Mutating a minibinder against HypA

The target is the hydrogenase maturation nickel metallochaperone HypA from Alphaproteobacteria.

Target sequence: MHELAVARDIVSMVEEVAAGRPVQRVNVEIGQESCVSPDALAFCFDIAAEGGAAAAASLEIARTPGDALTLKSIELEETV

Starting binder: SPGLSEEERRRLLKKDVKALKRELKRLIARYSRSSSARLRSVVAKAKEALQARYGEPASPELSSFLRVAISVIEEFAREAEEALRRAQ

Structure prediction before any mutation:
Amino acid sequence: MHELAVARDIVSMVEEVAAGRPVQRVNVEIGQESCVSPDALAFCFDIAAEGGAAAAASLEIARTPGDALTLKSIELEETV
Amino acid sequence: SPGLSEEERRRLLKKDVKALKRELKRLIARYSRSSSARLRSVVAKAKEALQARYGEPASPELSSFLRVAISVIEEFAREAEEALRRAQ
């Protein structure tokens, strides 16, 4: 529940920035004191992203001091 | 499923939940007059299947992800029911 709501918020922000372009990577920072489980968040992210621009994206999680959760950056797929 | 590692079962569990999400989305889009009974039946069958496939034998980790998956499905179901209700 908690992690699903967070994952959906992240997906929503990512999709807005991507504006329909496929997303390759999503970088998130999770505070060491946060109650959000990184494994559960990654599980929920893949499910929440299904069917959208972030459906194929890898979620990268870094641990930081404090209790914040931050969408750090996104990387779009390169056009070749 | 005999012979599958816990990591493979976790991956299949995630894949099964994604498939259900797609099925629920199709139900809402295709059948705006559909009853919530059909939606409830699809959801109930999906939960039973996940419990049968992943409920035993399961590590504490796989059991935790199964609980998360069931909670996610219930959330999607509530939203799908709300969407159907608003379409009537």

Every structure and every verdict on binding here comes from computation, not from experiment.

Q: What does F65Y, in the binder's third helix, do to the starting design?

A: Computed binding goes down sharply. Tyrosine lies against target D39 and F43 just as phenylalanine does, so the contacts do not explain the cost of the added hydroxyl. The starting design remains the baseline, the best design so far, from which the next mutant is made.

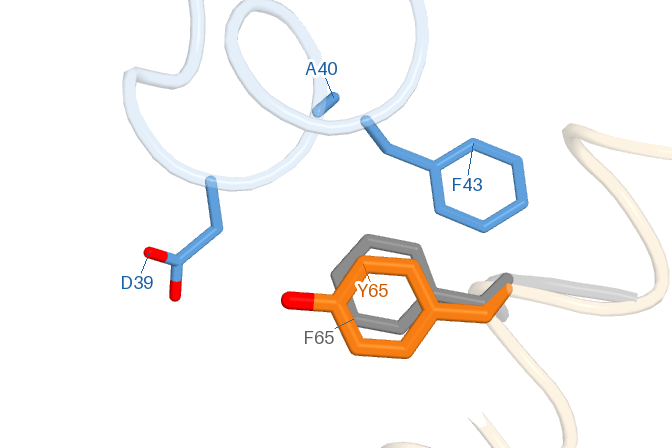
F65Y is shown with the old side chain in gray, the new one in orange, and target D39, A40 and F43 in blue. Throughout, dashed lines are the polar contacts of just the one model drawn; the text follows the consensus of the predictions, so the two can differ.

Q: How does E75V, further along the third helix, fare?

A: The mutant is superior by the score and becomes the baseline. Both side chains touch target L4, but in this pose a nonpolar valine may suit the leucine better than a charged glutamate does. Elsewhere, binder R10 reaches target F43, while binder R22 stops resting against target E50.

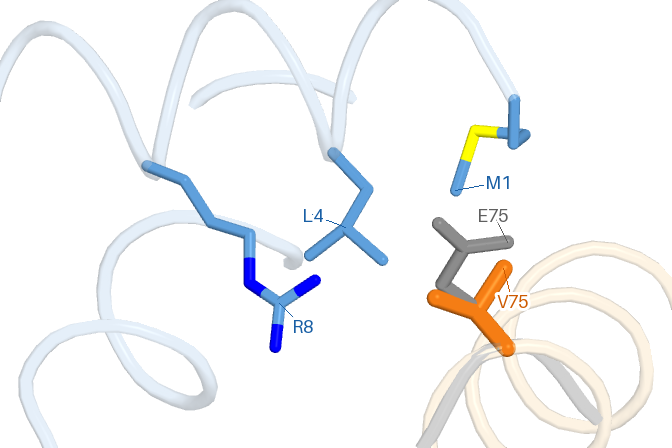
E75V is shown beside target M1, L4 and R8.

Q: What happens when K18H in the first helix is paired with V68Y in the third?

A: The pair is computed to be unfavorable and is dropped. H18 keeps the lysine's neighbors, target D46, I47 and E50, and hydrogen bonds to both acids. Y68 adds target D39 and A40 to the valine's contacts with M1 and F43, and binder K21 gains a salt bridge to target E50. However, binder R10 and L13 lose target F43, and binder K14 loses target I47. That lost packing may outweigh the gains, though neither mutation can be blamed alone.

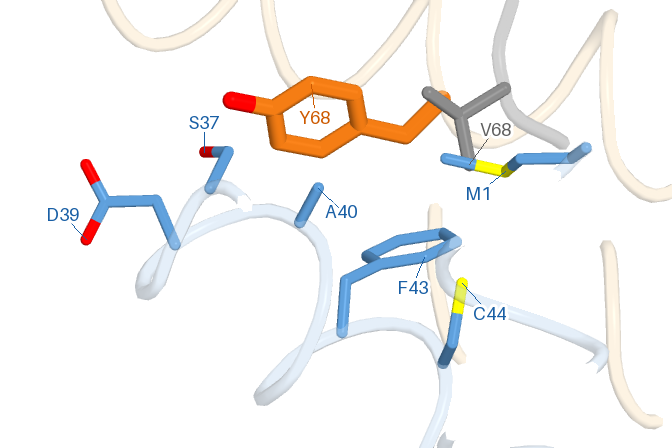
V68Y is shown with nearby target residues, including M1, D39, A40 and F43.

Q: What is the effect of K21Y in the first helix?

A: This mutant is expected to be a weaker binder than the baseline, which stands. The lysine hydrogen bonds to the backbone of target I47, A48 and E50, whereas tyrosine only grazes target R8. An amine on a flexible chain probably fits those backbone oxygens in a way a rigid ring cannot. Binder R10 and K14 also lose touch with target F43 and I47, respectively.

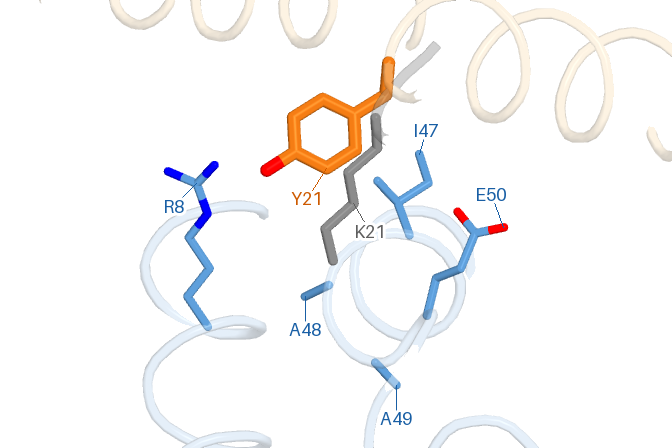
K21Y is shown with target R8, I47, A48, A49 and E50.

Q: How does S63A in the third helix compare with the baseline?

A: Computed binding is essentially unchanged, and the mutation is not kept. Neither serine nor alanine makes lasting contact with the target, so the hydroxyl appears to matter little.

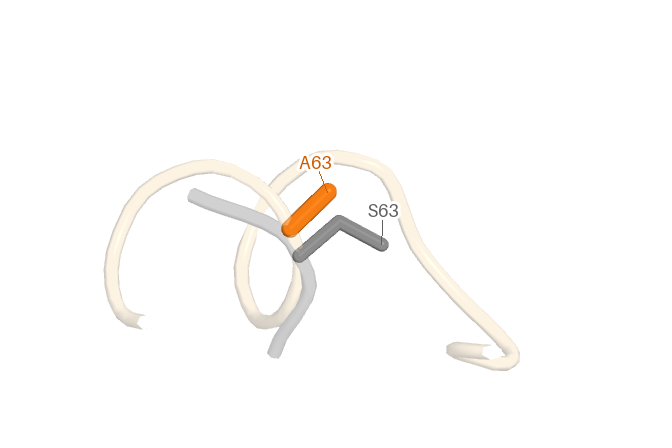
S63A is shown with no target residue close enough to draw.

Q: What comes of K18R in the first helix?

A: It is inferior by the score and is set aside. Lysine lies along target D46, I47 and E50. Arginine keeps the latter two and forms a salt bridge with E50, but leaves D46. The charge is the same, so the difference may lie in how the broader side chain fits.

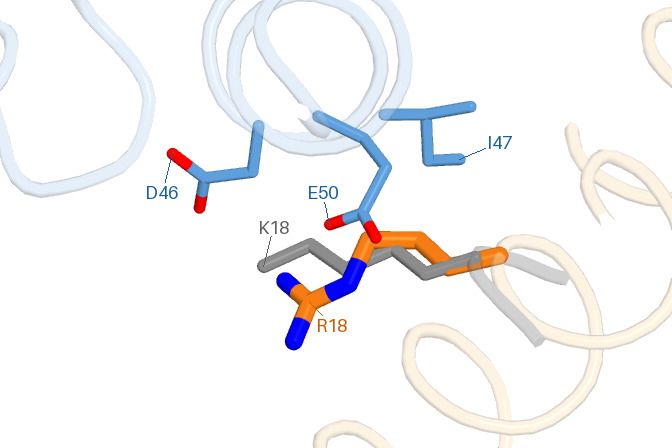
K18R is shown next to target D46, I47 and E50.

Q: What does Y54E, in a loop of the binder, do?

A: Computed binding goes up, and Y54E joins E75V in the baseline. Neither residue at position 54 has a steady contact with the target, but the binder shifts to a different pose. In its second helix, R38 now hydrogen bonds to the backbone of target I47 and forms a salt bridge with target E50, which also gains a hydrogen bond from binder S41. In its first helix, R10, L13 and K14 leave target F43. The gain plausibly comes from this rearrangement, though the contacts do not show why the mutation causes it.

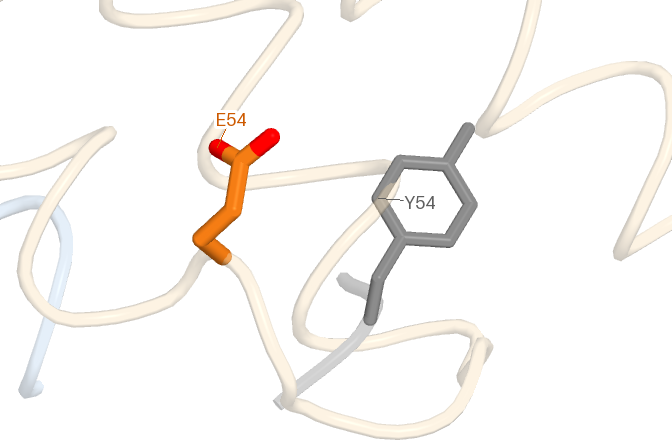
Y54E is shown with the old binder laid onto the new pose and no target residue close enough to draw.

Q: How do K25Q in the first helix and the reversal V75E in the third fare together?

A: The mutant is about level by the score, so the baseline keeps K25 and V75. Position 25 stays off the interface, while glutamate at 75 trades the valine's contact with target L4 for a salt bridge to target R8. In the shifted pose, these interactions may be of similar worth.

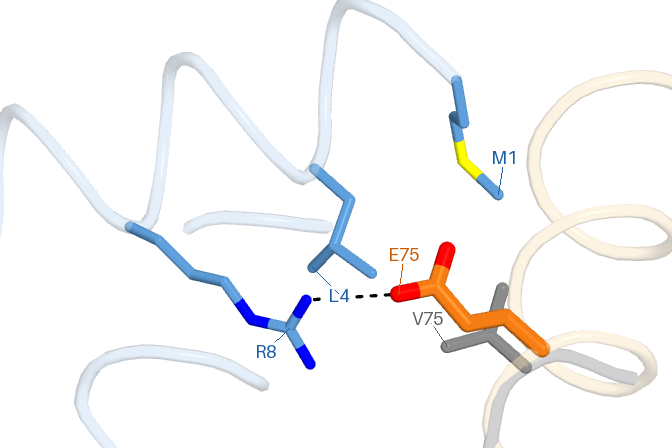
V75E is shown with target M1, L4 and R8.

Q: What follows from E61P with V72M, both in the third helix?

A: A much weaker binder is expected, and neither mutation is kept. Position 61 only brushes the target, at D39 before and at S37 and D39 after. Methionine keeps the valine's contacts with target L4 and F43 and extends to C44 and I47. It may crowd that patch, or proline may disturb the helix, but this mutant cannot separate the two effects.

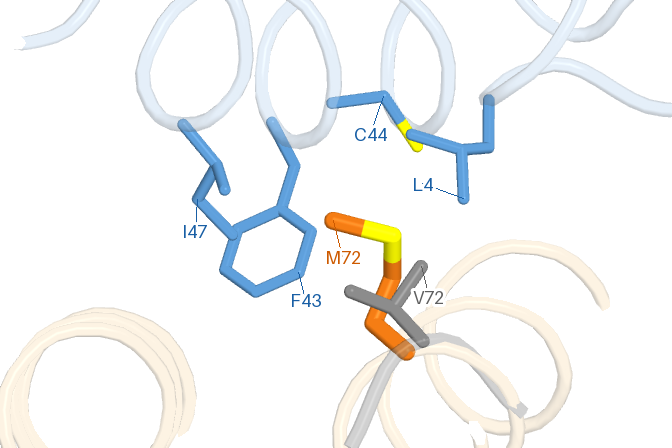
V72M is shown among target L4, F43, C44 and I47.

Q: What about F65N with E79Y, also in the third helix?

A: The pair is computed to be strongly unfavorable and is discarded. Asparagine hydrogen bonds to target S37 but gives up the ring's packing against target D39 and F43. At binder position 79, a faint contact with target R8 becomes a hydrogen bond. Losing the aromatic ring at 65 is a plausible cause, though E79Y may contribute.

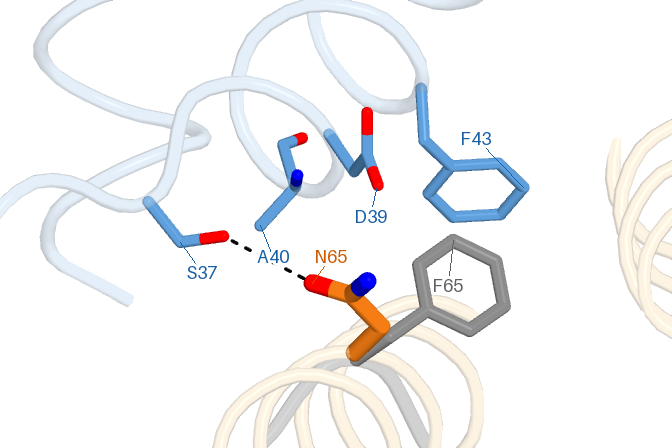
F65N is shown beside target S37, D39, A40 and F43.

Q: How does E61G in the third helix turn out?

A: Computed binding holds roughly steady, and E61 stays. Glutamate only skims target D39 and glycine has no regular partner, so there seems to be little to gain or lose.

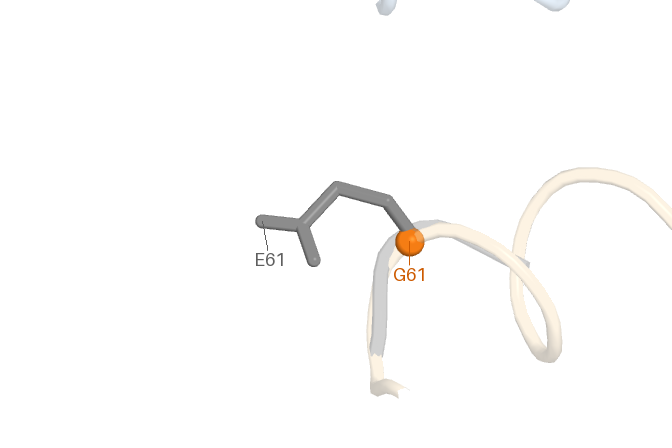
E61G is shown with no target residue within drawing range.

Q: What is the result of K45E in the second helix?

A: The mutant is far inferior by the score and is rejected. Lysine lies across target D46 and I47 and forms a salt bridge with D46. Glutamate loses those interactions and puts a negative charge near the aspartate, probably turning attraction into repulsion.

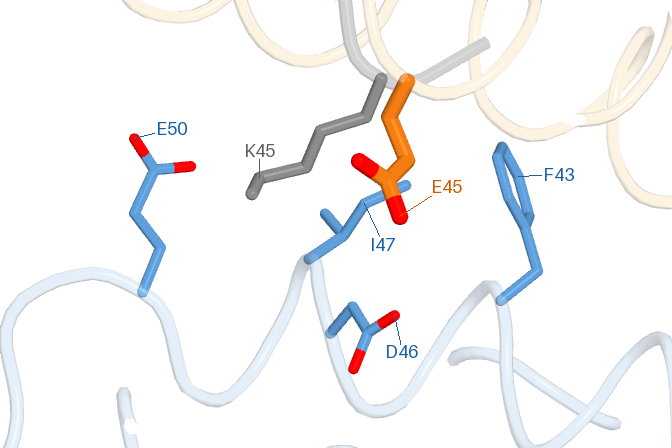
K45E is shown with target F43, D46, I47 and E50.

Q: What does E6P, early in the first helix, do?

A: It is computed to be about neutral and is not carried forward. Neither residue holds a contact with the target, and proline is often tolerated near the start of a helix, which may apply here.

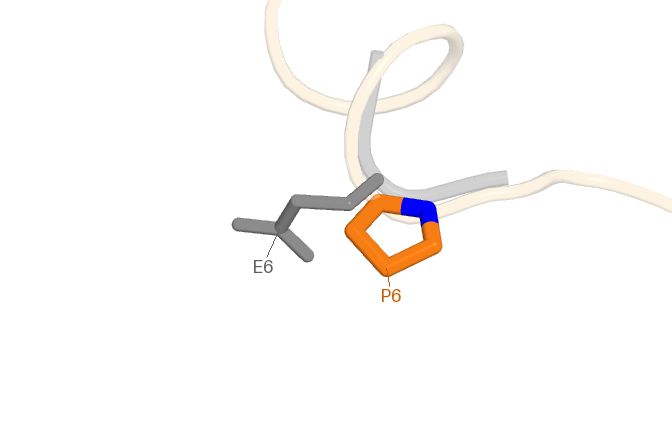
E6P is shown with no target residue near enough to include.

Q: What happens with K45E in the second helix plus F65K in the third?

A: Computed binding goes down steeply, and the baseline is retained. The mutant cannot be placed reliably on the target, so its contacts are unknown. It removes both the lysine that pairs with target D46 and the ring that meets target D39 and F43. K45E is already very costly alone, so the share due to F65K is unclear.

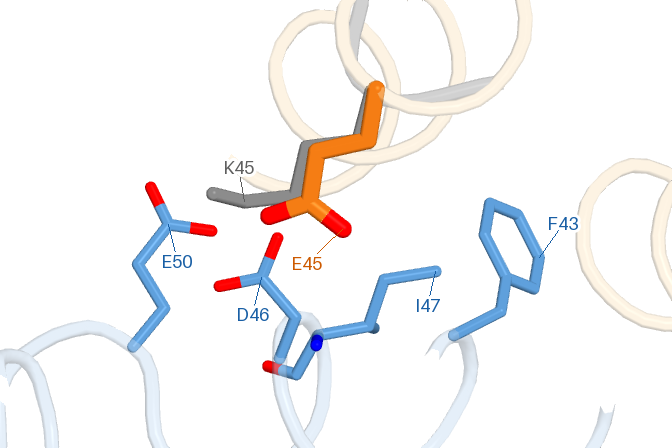
K45E is shown near target F43, D46, I47 and E50, with the mutant laid onto the baseline's pose.

Q: How do the adjacent second-helix mutations K45L and A46Y fare?

A: This mutant is expected to be a far weaker binder and is dropped. No dependable binding arrangement emerges, so only the old contacts offer clues. Leucine cannot replace the salt bridge from binder K45 to target D46, and tyrosine may be too large where binder A46 meets target F43. Either or both could be responsible.

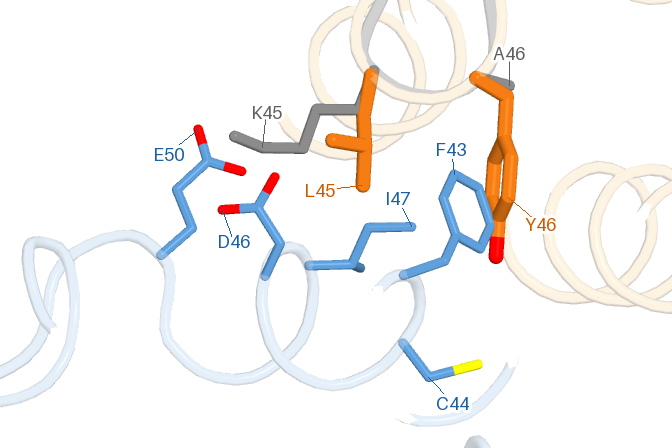
K45L and A46Y are shown near target F43, C44, D46, I47 and E50, with the mutant laid onto the baseline's pose.

Q: What comes of F65Y with F76Y, both in the third helix?

A: The pair is computed to be favorable, and both enter the baseline. Y65 keeps target D39 and F43 and adds A40. Y76 stays against target L4 and I47 and gains a hydrogen bond to R8, while binder S71 comes into contact with target M1. Tyrosine seems to preserve the ring packing while offering a polar tip. F65Y alone is strongly unfavorable in the starting design, but both the pose and the rest of the sequence differ here, so neither mutation can claim the gain.

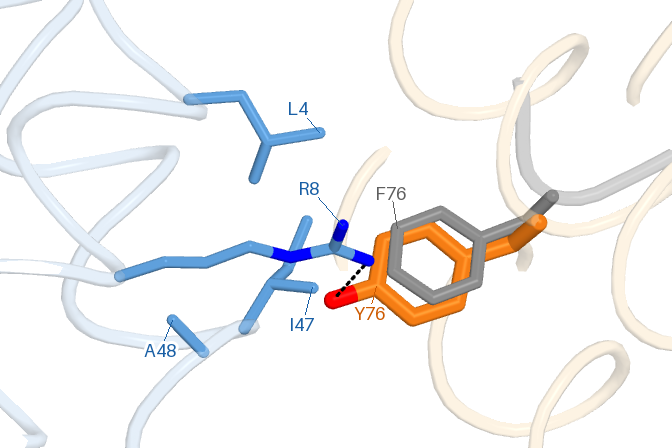
F76Y is shown with target L4, R8, I47 and A48.

Q: What is the effect of S71E in the third helix?

A: The mutant roughly ties the baseline by the score, and S71 stays. Both side chains touch target M1, and glutamate finds no charged partner. Binder R38 settles against target E50 while binder V72 loses target M1, with no evident net effect.

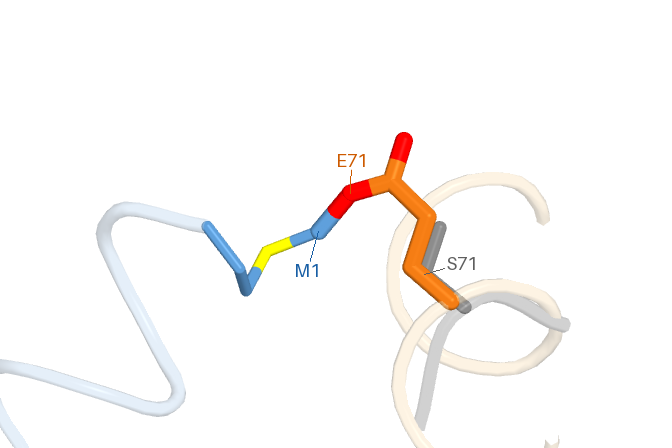
S71E is shown next to target M1.

Q: How does K21V in the first helix compare?

A: Computed binding hardly moves, and the mutation is not kept. Binder V68 loses target M1, but neither lysine nor valine at 21 has a steady partner on the target. The contrast with K21Y probably reflects the shifted pose, in which K21 has no hydrogen bonds to the target backbone left to lose.

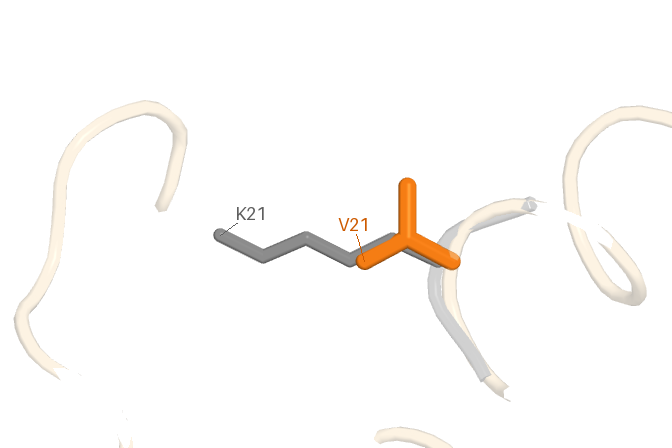
K21V is shown with no target residue close enough to appear.

Q: Which design is best overall?

A: The design carrying Y54E, F65Y, E75V and F76Y. It is expected to be a much stronger binder than the starting design, and its interface is predicted with confidence.

Final binder: SPGLSEEERRRLLKKDVKALKRELKRLIARYSRSSSARLRSVVAKAKEALQAREGEPASPELSSYLRVAISVIEVYAREAEEALRRAQ

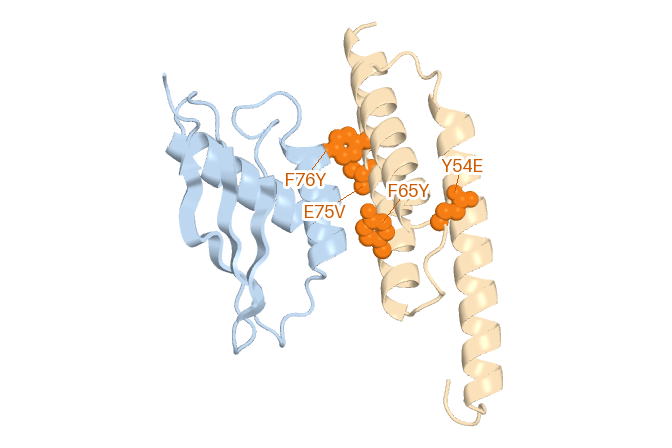
The final complex is shown with the target in pale blue, the binder in pale orange, and side chains that differ from the start as orange spheres.

Q: What does this target want from a binder?

A: The predictions favor covering target L4, F43 and I47 with nonpolar side chains from the binder's second and third helices. Small A46, A49 and A69 sit against target F43, while binder V42, V68, V72 and V75 fill in around them. Aromatic rings suit binder positions 65 and 76, with tyrosines preferred as a pair in the final pose. Around this patch, the favored design matches the target's charges: binder R38, K45, R53 and E79 pair with target E50, D46, D39 and R8, respectively, and binder S41 hydrogen bonds to target E50. Several of these roles rest on modelled contacts alone, with no mutant to test them. Glutamate at binder position 54 appears to help indirectly, through the pose.

The predictions argue most directly against an acid at binder position 45. Less certainly, because the mutations come in pairs, they disfavor losing the ring at 65, leucine at 45, extra bulk at 46 or 72, and proline at 61. They also warn against adding hydrogen bonds at the expense of packing on target F43 and I47.